Side chain replacements in a nanobody against a phage envelope protein

The target was a phage envelope protein from the Chryseobacterium group, possibly a single domain of it: MKFTSEQIHEAQTESGNIFPVLIRQLKLLGVVNFITFVTDGHTDYFDDEKESITSEATHDLLISENTNAEKFLERLKLHQNGGTNFQTFCQDCAENGIDCWIVDLQKMTCTYYDKSGKEILVEKIPTVPL

The starting nanobody, numbered sequentially like the target, was: QVKLQESGGGLVQPGESLTLSCAVSVRISDNFRMGWYRQAPGKQREMVASIFSTGTERYLDSVKGRFTVSRDNTKNTVKLQMNSLKPEDTAIYYCNALVKEDDGLSQYWGQGTQVTVSS

Structure prediction before any mutation:
Amino acid sequence: MKFTSEQIHEAQTESGNIFPVLIRQLKLLGVVNFITFVTDGHTDYFDDEKESITSEATHDLLISENTNAEKFLERLKLHQNGGTNFQTFCQDCAENGIDCWIVDLQKMTCTYYDKSGKEILVEKIPTVPL
Amino acid sequence: QVKLQESGGGLVQPGESLTLSCAVSVRISDNFRMGWYRQAPGKQREMVASIFSTGTERYLDSVKGRFTVSRDNTKNTVKLQMNSLKPEDTAIYYCNALVKEDDGLSQYWGQGTQVTVSS
């Protein structure tokens, strides 16, 4: 295993909820992708040998059977601009039928899925050299 | 390839119990969400119960309090304990896995096991 739960927690703390900083820290630890489930807010972090660390559940949400991709996109843009916190974003996902998302740190993509595993949105995560 | 094999279905009287079991052909790991779906004749397949790697459980409202889902990753099994069975629970029950793979999510289904609760 390339990393521990403690190292993941420290990366989250040190990033100060700034996504580009978190991504950099996770890549340095050897995380190659992760999936977050909206239902309970947990994240599974994977290394290049498919071993994983699972974070704790933080909430308990019901995922809508009805996907509303247009409304989801509006809420996603608001979240990405700092207008909502994680809990509110998960609520927005749940209400609009989004069950999970996968961040692929090798391809630098984030993909959002409904309850059946259907892709609803794929977006490129900007690489930001500063 | 993940293969799922259900067992434990049968014919029972109202109020009786059954335990369904699902054997998984590979080690169940944190990238698996396991669950049970059912389909009655002429109806759409519906989620009955699911269980996440965290132990979070989800239930269809009509079975809540009567059914219990569990998973044993070391034995590669998922179970559905069905208590206080009603004629309305008559259906084919399917084991389901949602699995995170390198290129996204994949769903896997068992062949199903018949549960019949006589009226």
């Amino acid at each position: 295993m390339k990393f521990t739960s403690e190292q993941i927690h420290e990366a989250q703390t040190e990033s100060g909820n700034i996504f580009p900083v978190l991504i950099r820290q996770l890549k340095l630890l050897g995380v190659v992708n992760f999936i977050t489930f909206v239902t309970d807010g947990h994240t599974d972090y994977f290394d290049d040998e498919k071993e994983s660390i699972t974070s704790e559940a933080t909430h308990d949400l019901l995922i809508s059977e009805n996907t509303n991709a247009e409304k989801f996109l509006e809420r996603l843009k608001l979240h990405q601009n700092g207008g909502t916190n994680f809990q509110t974003f998960c609520q927005d996902c749940a209400e609009n039928g989004i069950d999970c998302w996968i961040v692929d740190l090798q391809k630098m993509t984030c993909t959002y899925y409904d309850k059946s595993g259907k892709e609803i949105l794929v977006e490129k995560i900007p690489t930001v050299p500063l | 390839q993940v293969k799922l094999q259900e067992s434990g279905g049968g014919l029972v009287q109202p109020g009786e119990s059954l335990t369904l079991s699902c054997a998984v052909s590979v080690r169940i790991s944190d990238n698996f969400r396991m669950g049970w779906y059912r389909q009655a004749p002429g109806k759409q397949r519906e989620m009955v119960a699911s269980i996440f790697s965290t132990g979070t459980e989800r239930y269809l409202d009509s079975v809540k309090g009567r059914f219990t889902v569990s998973r044993d990753n070391t034995k590669n099994t998922v179970k559905l304990q069905m208590n206080s069975l009603k004629p309305e629970d008559t259906a084919i029950y399917y084991c389901n896995a949602l699995v995170k793979e390198d290129d996204g999510l994949s769903q896997y289904w068992g062949q199903g096991t018949q549960v019949t609760v006589s009226s």

Every structure and effect on binding described here came from computational prediction, and none was measured.

The first candidate replaced R with P at position 33 of the binder, in CDR1, and was expected to hurt binding. The arginine had formed a salt bridge with target D99 and a hydrogen bond to the backbone of target K115. Proline could supply neither, and no reliable binding pose emerged. The starting design remained the incumbent, the best design so far.

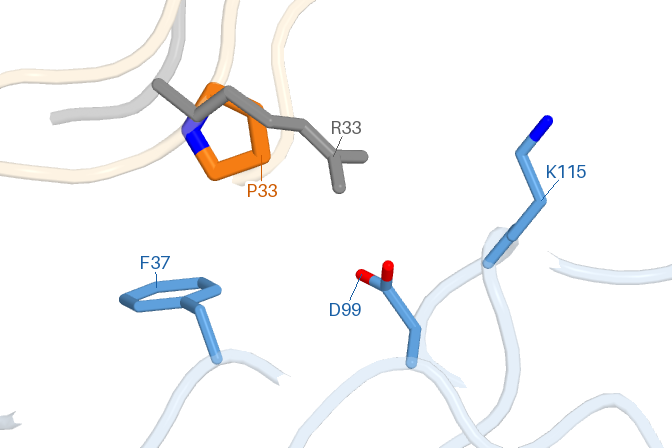
R to P at binder position 33 near target F37, D99 and K115, with the old side chain gray, the new one orange and target residues blue. Throughout, dashed lines are the polar contacts of just the one model drawn; some don't hold up in repeat predictions, and the text doesn't count them.

Changing D to Y at position 102, in CDR3, was also expected to hurt. The aspartate had paired with the positive charge of target K50, whereas the tyrosine candidate could not be placed with confidence. Loss of the charge pair was a likely cause.

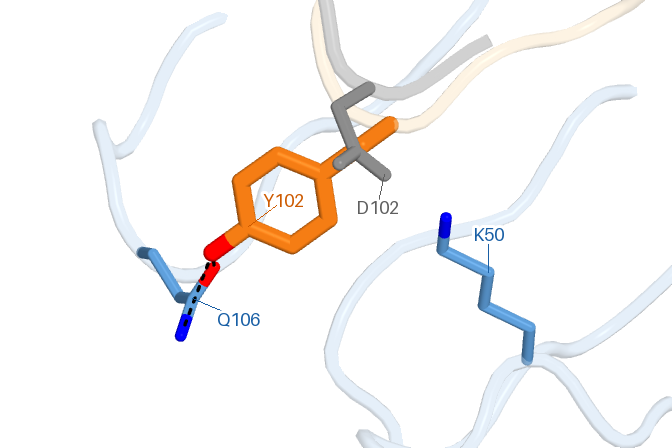
D to Y at binder position 102, with target K50 and Q106.

A replacement of G to L at position 104, in CDR3, was expected to hurt badly. The glycine had only grazed target I102 and Y113, yet with leucine the pose became uncertain. Glycine takes little room and permits unusual backbone angles, so it may have mattered for the shape of the loop.

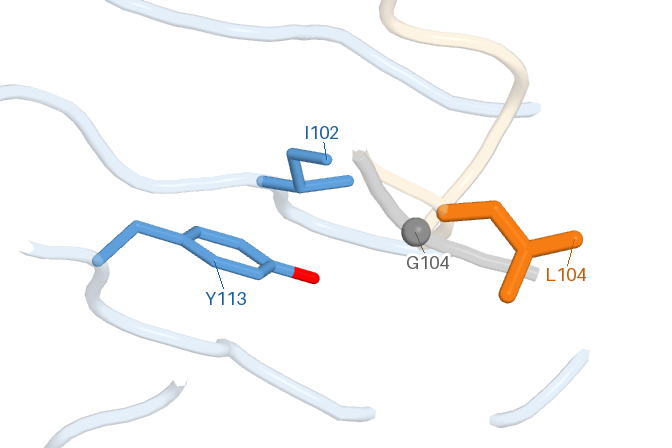
G to L at binder position 104, laid onto the earlier design's pose, with target I102 and Y113.

The next candidate combined K to L at position 100 with L to E at position 105, both in CDR3, and was expected to hurt greatly. Binder K100 had hydrogen bonded to target N33 while lying against I35, F46 and I102. Binder L105 had rested on target I102, Y113 and G117. No dependable pose remained. Removing a hydrogen bond donor and putting a charge on a greasy patch were both plausible costs, but they could not be separated here.

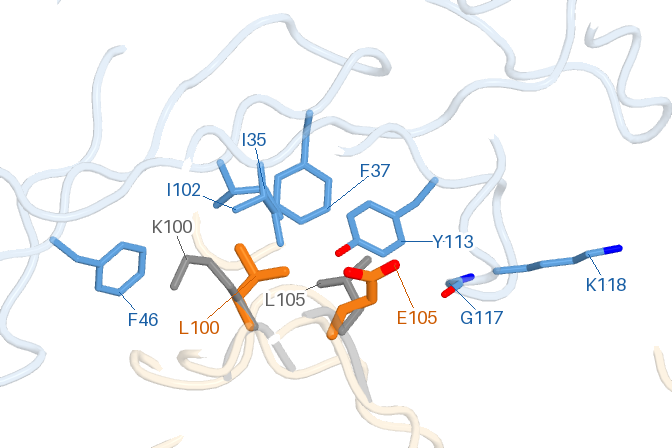
K to L at binder position 100 and L to E at 105, laid onto the earlier design's pose, with target I35, F46, I102 and Y113.

Together in CDR1, D to S at position 30 and R to T at position 33 were expected to hurt severely. Binder D30 had hydrogen bonded to target S52 and T54, although it sat near the like charge of target D44. Threonine at 33 was too short and lacked the charge to reproduce the salt bridge to target D99. The candidate had no convincing pose.

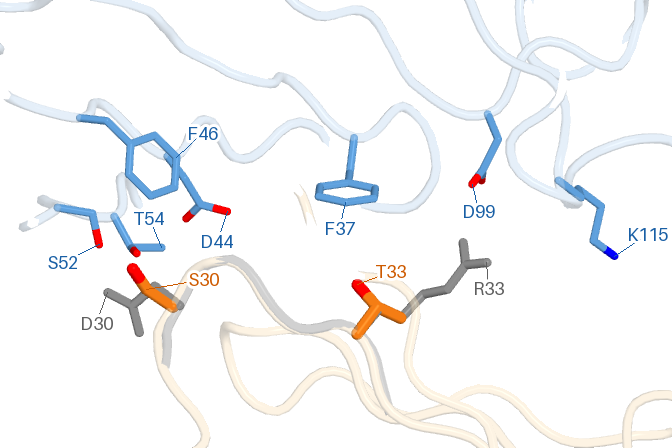
D to S at binder position 30 and R to T at 33, laid onto the earlier design's pose, with target D44, S52, T54, D99 and K115.

With D to I at position 102, the change was expected to hurt. Isoleucine offered target K50 no opposite charge, and the placement was again unreliable. Aromatic and aliphatic replacements had now fared alike, suggesting that this site favored an acid.

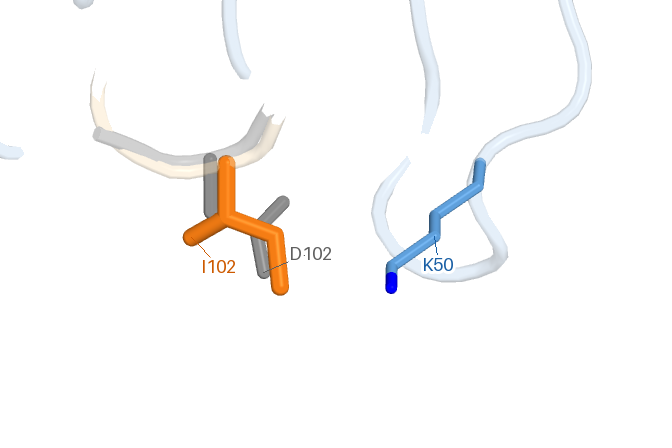
D to I at binder position 102, with target K50.

Pairing T to Q at position 54, in CDR2, with G to L at position 104 was expected to hurt a great deal. Binder T54 had hydrogen bonded to target D40 and leaned on H42, while binder G104 had skimmed target I102 and Y113. The complex could not be modelled confidently. Since the leucine alone had been very costly, this said little about the glutamine.

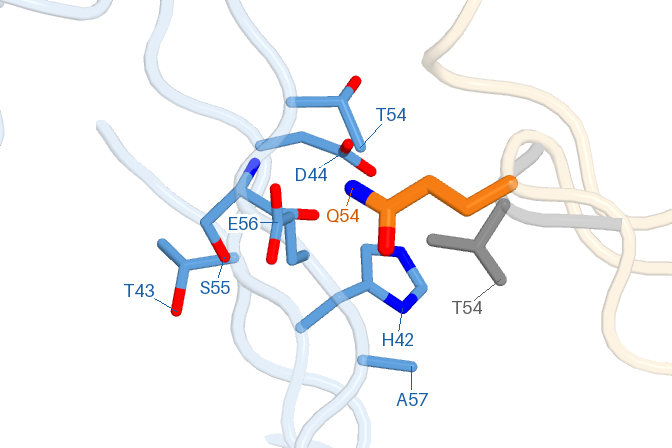
T to Q at binder position 54, laid onto the earlier design's pose, with target H42, D44, T54 and S55.

On its own, D to S at position 30 was expected to help. Serine kept the hydrogen bond to target S52, gave up the one to target T54, and removed the negative charge beside target D44. Relief of that repulsion probably outweighed the lost bond. Elsewhere, binder R58 gained hydrogen bonds to target T39 and its backbone while leaving L62. The result also pointed to threonine 33 as the trouble in the earlier pairing. This candidate became the incumbent.

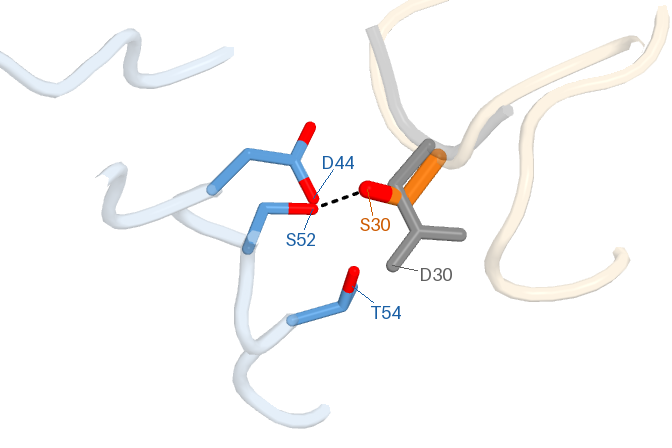
D to S at binder position 30, with target D44, S52 and T54.

Replacing F with Y at position 52, in CDR2, was expected to help as well. The phenylalanine had nestled against target F37, T39 and H42. Tyrosine kept the contact with F37 and T39, lost that with H42, and hydrogen bonded to target D99. The added hydroxyl apparently let the ring serve both a nonpolar surface and a neighboring acid. The tyrosine was carried forward with S30.

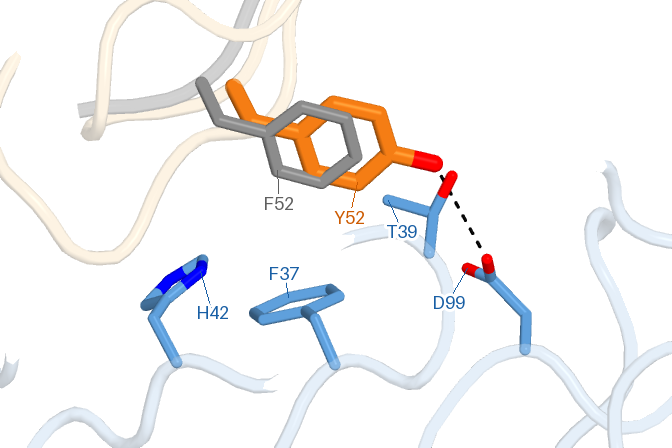
F to Y at binder position 52, with target F37, T39, H42 and D99.

The combination of F to L at position 32, in CDR1, and R to H at position 58, in CDR2, was expected to help. Binder F32 had made no lasting contact, whereas leucine settled against target F37. Binder R58 had hydrogen bonded to target T39 and formed a salt bridge with D60. The shorter histidine hydrogen bonded to both and fitted against T39 and L62.

Contacts shifted elsewhere too. Binder R27 came to lie on target K50 and formed a salt bridge with E51, and binder S29 bonded to the K50 backbone. Meanwhile binder S30, N31 and K100 lost touch with target S52, F46 and I35, respectively. Neither replacement could be credited alone, and both entered the incumbent.

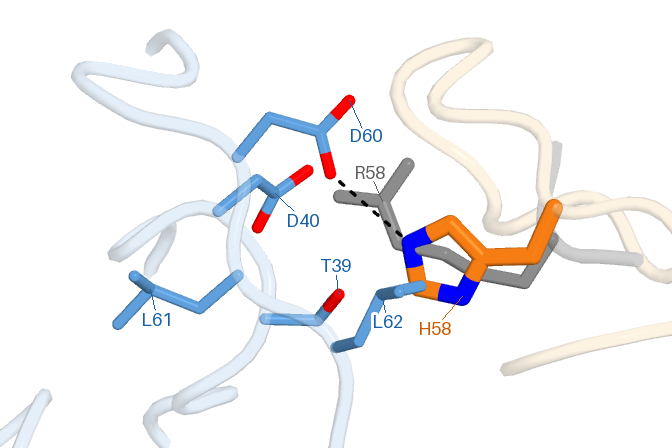
R to H at binder position 58, with target T39, D40, D60 and L62.

A change of T to N at position 56, in CDR2, was expected to hurt sharply. Threonine had both hydrogen bonded to target D40 and pressed against it. Asparagine merely brushed target T39, D40 and D60, and binder H58 lost its contact with target L62. Polarity was evidently not enough, perhaps because the longer side chain put its donor in the wrong place.

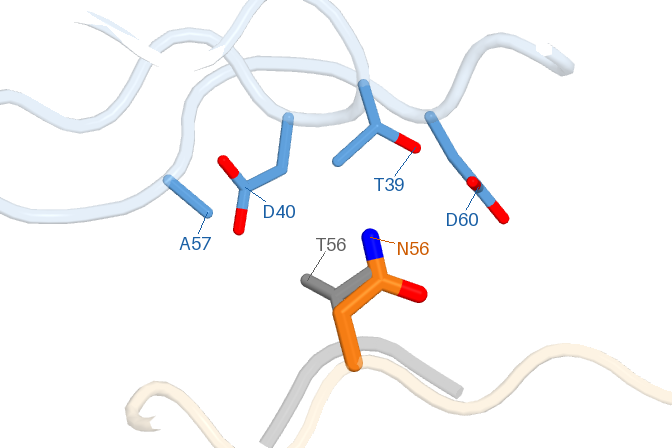
T to N at binder position 56, with target T39, D40 and D60.

By itself, K to L at position 100 was expected to hurt heavily. Leucine still lay against target F46 but could not make the lysine's hydrogen bond to target N33. Binder L32 picked up contacts with target I35, D44 and F46, while binder R27 stopped leaning on target K50. Lysine seemed to suit the site by offering a hydrocarbon stem with a polar tip.

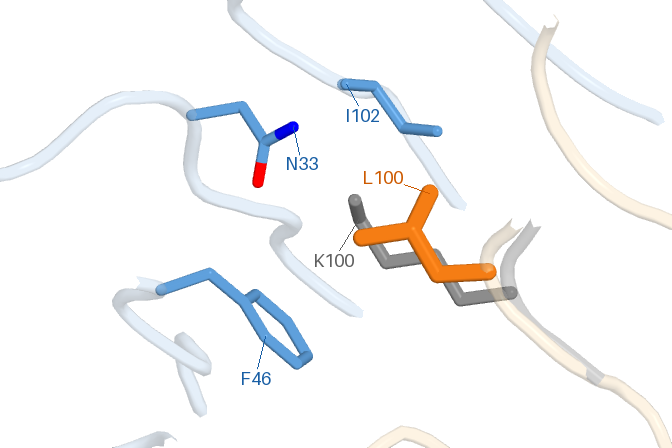
K to L at binder position 100, with target N33, F46 and I102.

Taken together, K to L at position 100 and L to P at position 105 were expected to hurt badly. The bond to target N33 vanished again, though contact with F46 survived. Binder L105 had covered target I35, I102, Y113 and G117, but proline reached only I102 and Y113. The replacement at 100 could have explained the loss alone, leaving the proline's share unclear.

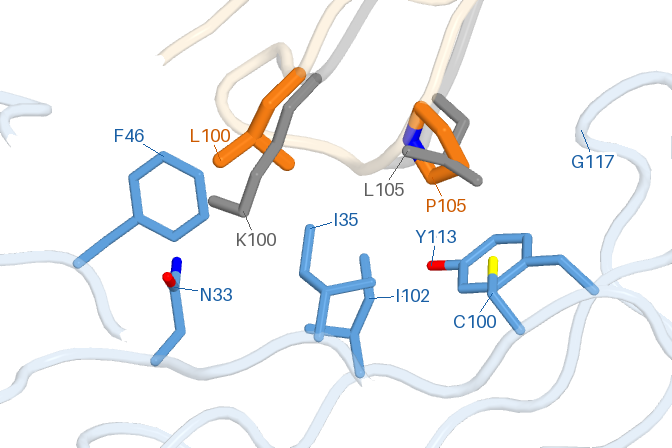
K to L at binder position 100 and L to P at 105, with target N33, I35, F46, I102 and Y113.

Another candidate joined T to N at position 56 with L to P at position 105 and was expected to hurt greatly. Asparagine again lost the hydrogen bond to target D40, and proline retained only target Y113 and G117. Binder K100 regained target I35, but binder R27 and S29 let go of target K50 and E51. Here too, the proline accompanied a replacement that was very costly alone.

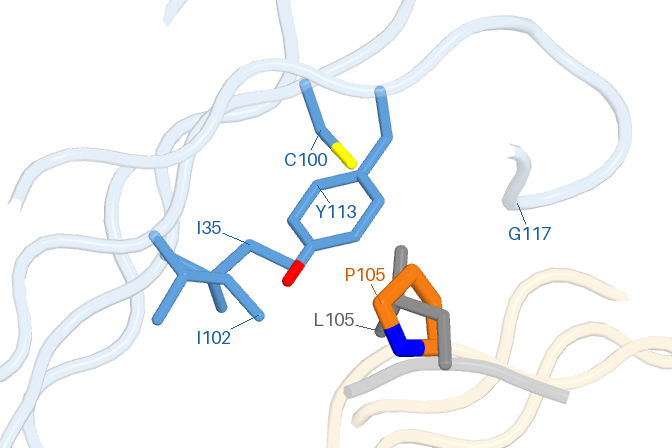
L to P at binder position 105, with target I35, I102, Y113 and G117.

Exchanging G for S at position 104 was expected to hurt severely. Glycine had lightly touched target Y113, and serine did little more, grazing I102 as well. Binder D103 gained a salt bridge with target K107 but also approached the like charge of target D104. Binder L32 reached target I35, and binder R27 slipped off target K50. These contacts did not clearly explain so large a loss, though the results for both serine and leucine suggested that the loop needed glycine.

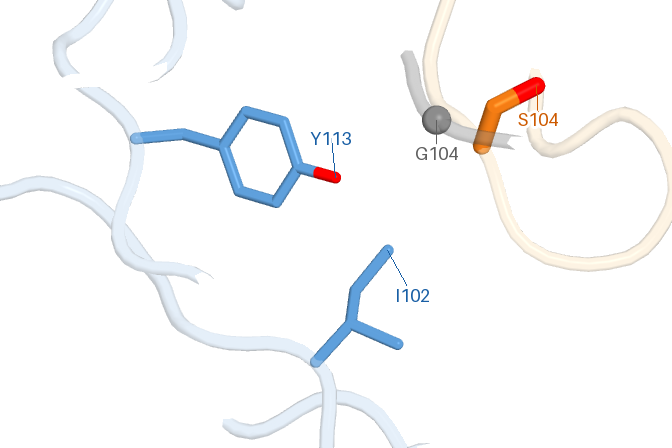
G to S at binder position 104, with target I102 and Y113.

Combining N to I at position 31, in CDR1, with T to G at position 54 was expected to hurt. Neither residue at 31 had a stable contact. Glycine gave up the threonine's hydrogen bond to target D40 and its fit against H42, bonding to H42 through the backbone instead. Binder S53 gained hydrogen bonds to target H42 and D44, and binder L32 met target I35, while binder R27 lost its packing against target K50. The new contacts may not have made up for losing D40, but the replacements were not tested separately.

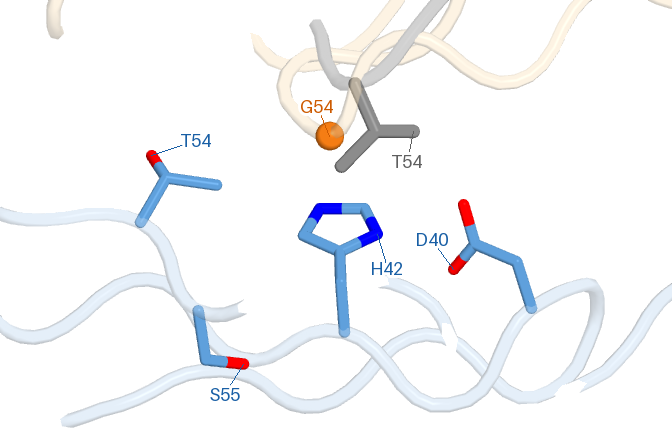
T to G at binder position 54, with target D40, H42, T54 and S55.

The best design overall therefore carried D to S at position 30, F to L at 32, F to Y at 52 and R to H at 58. It was predicted to bind far better than the start, with a confidently modelled interface.

Its sequence was: QVKLQESGGGLVQPGESLTLSCAVSVRISSNLRMGWYRQAPGKQREMVASIYSTGTEHYLDSVKGRFTVSRDNTKNTVKLQMNSLKPEDTAIYYCNALVKEDDGLSQYWGQGTQVTVSS

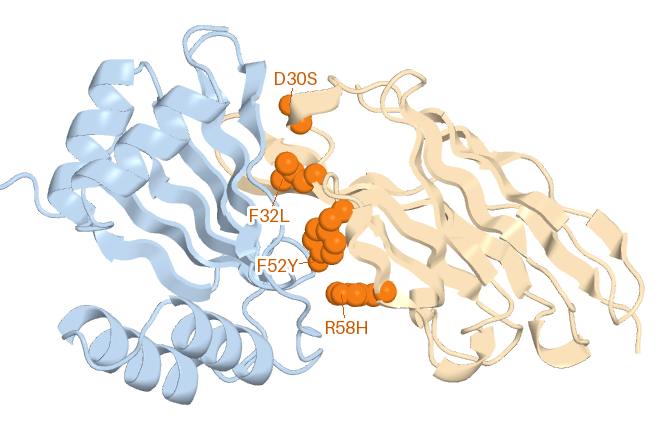
The final complex, with the target pale blue, the binder pale orange and side chains differing from the start as orange spheres.

For this target, the predictions favored meeting its acids with well-placed partners: binder R33 and Y52 at target D99, binder T54 and T56 at target D40, and binder H58 at target D60 and T39. They also favored an acid at binder 102 for target K50, a lysine at 100 spanning target F46 and N33, and glycine at 104. In the best model, binder L32, Y52 and L98 covered target F37, and binder L105 covered the patch around target I102 and Y113, although the contributions of these leucines were never isolated. The predictions argued against an acid at binder 30 near target D44, asparagine at 56, a side chain at 104, and giving up the charged residues at 33, 100 or 102.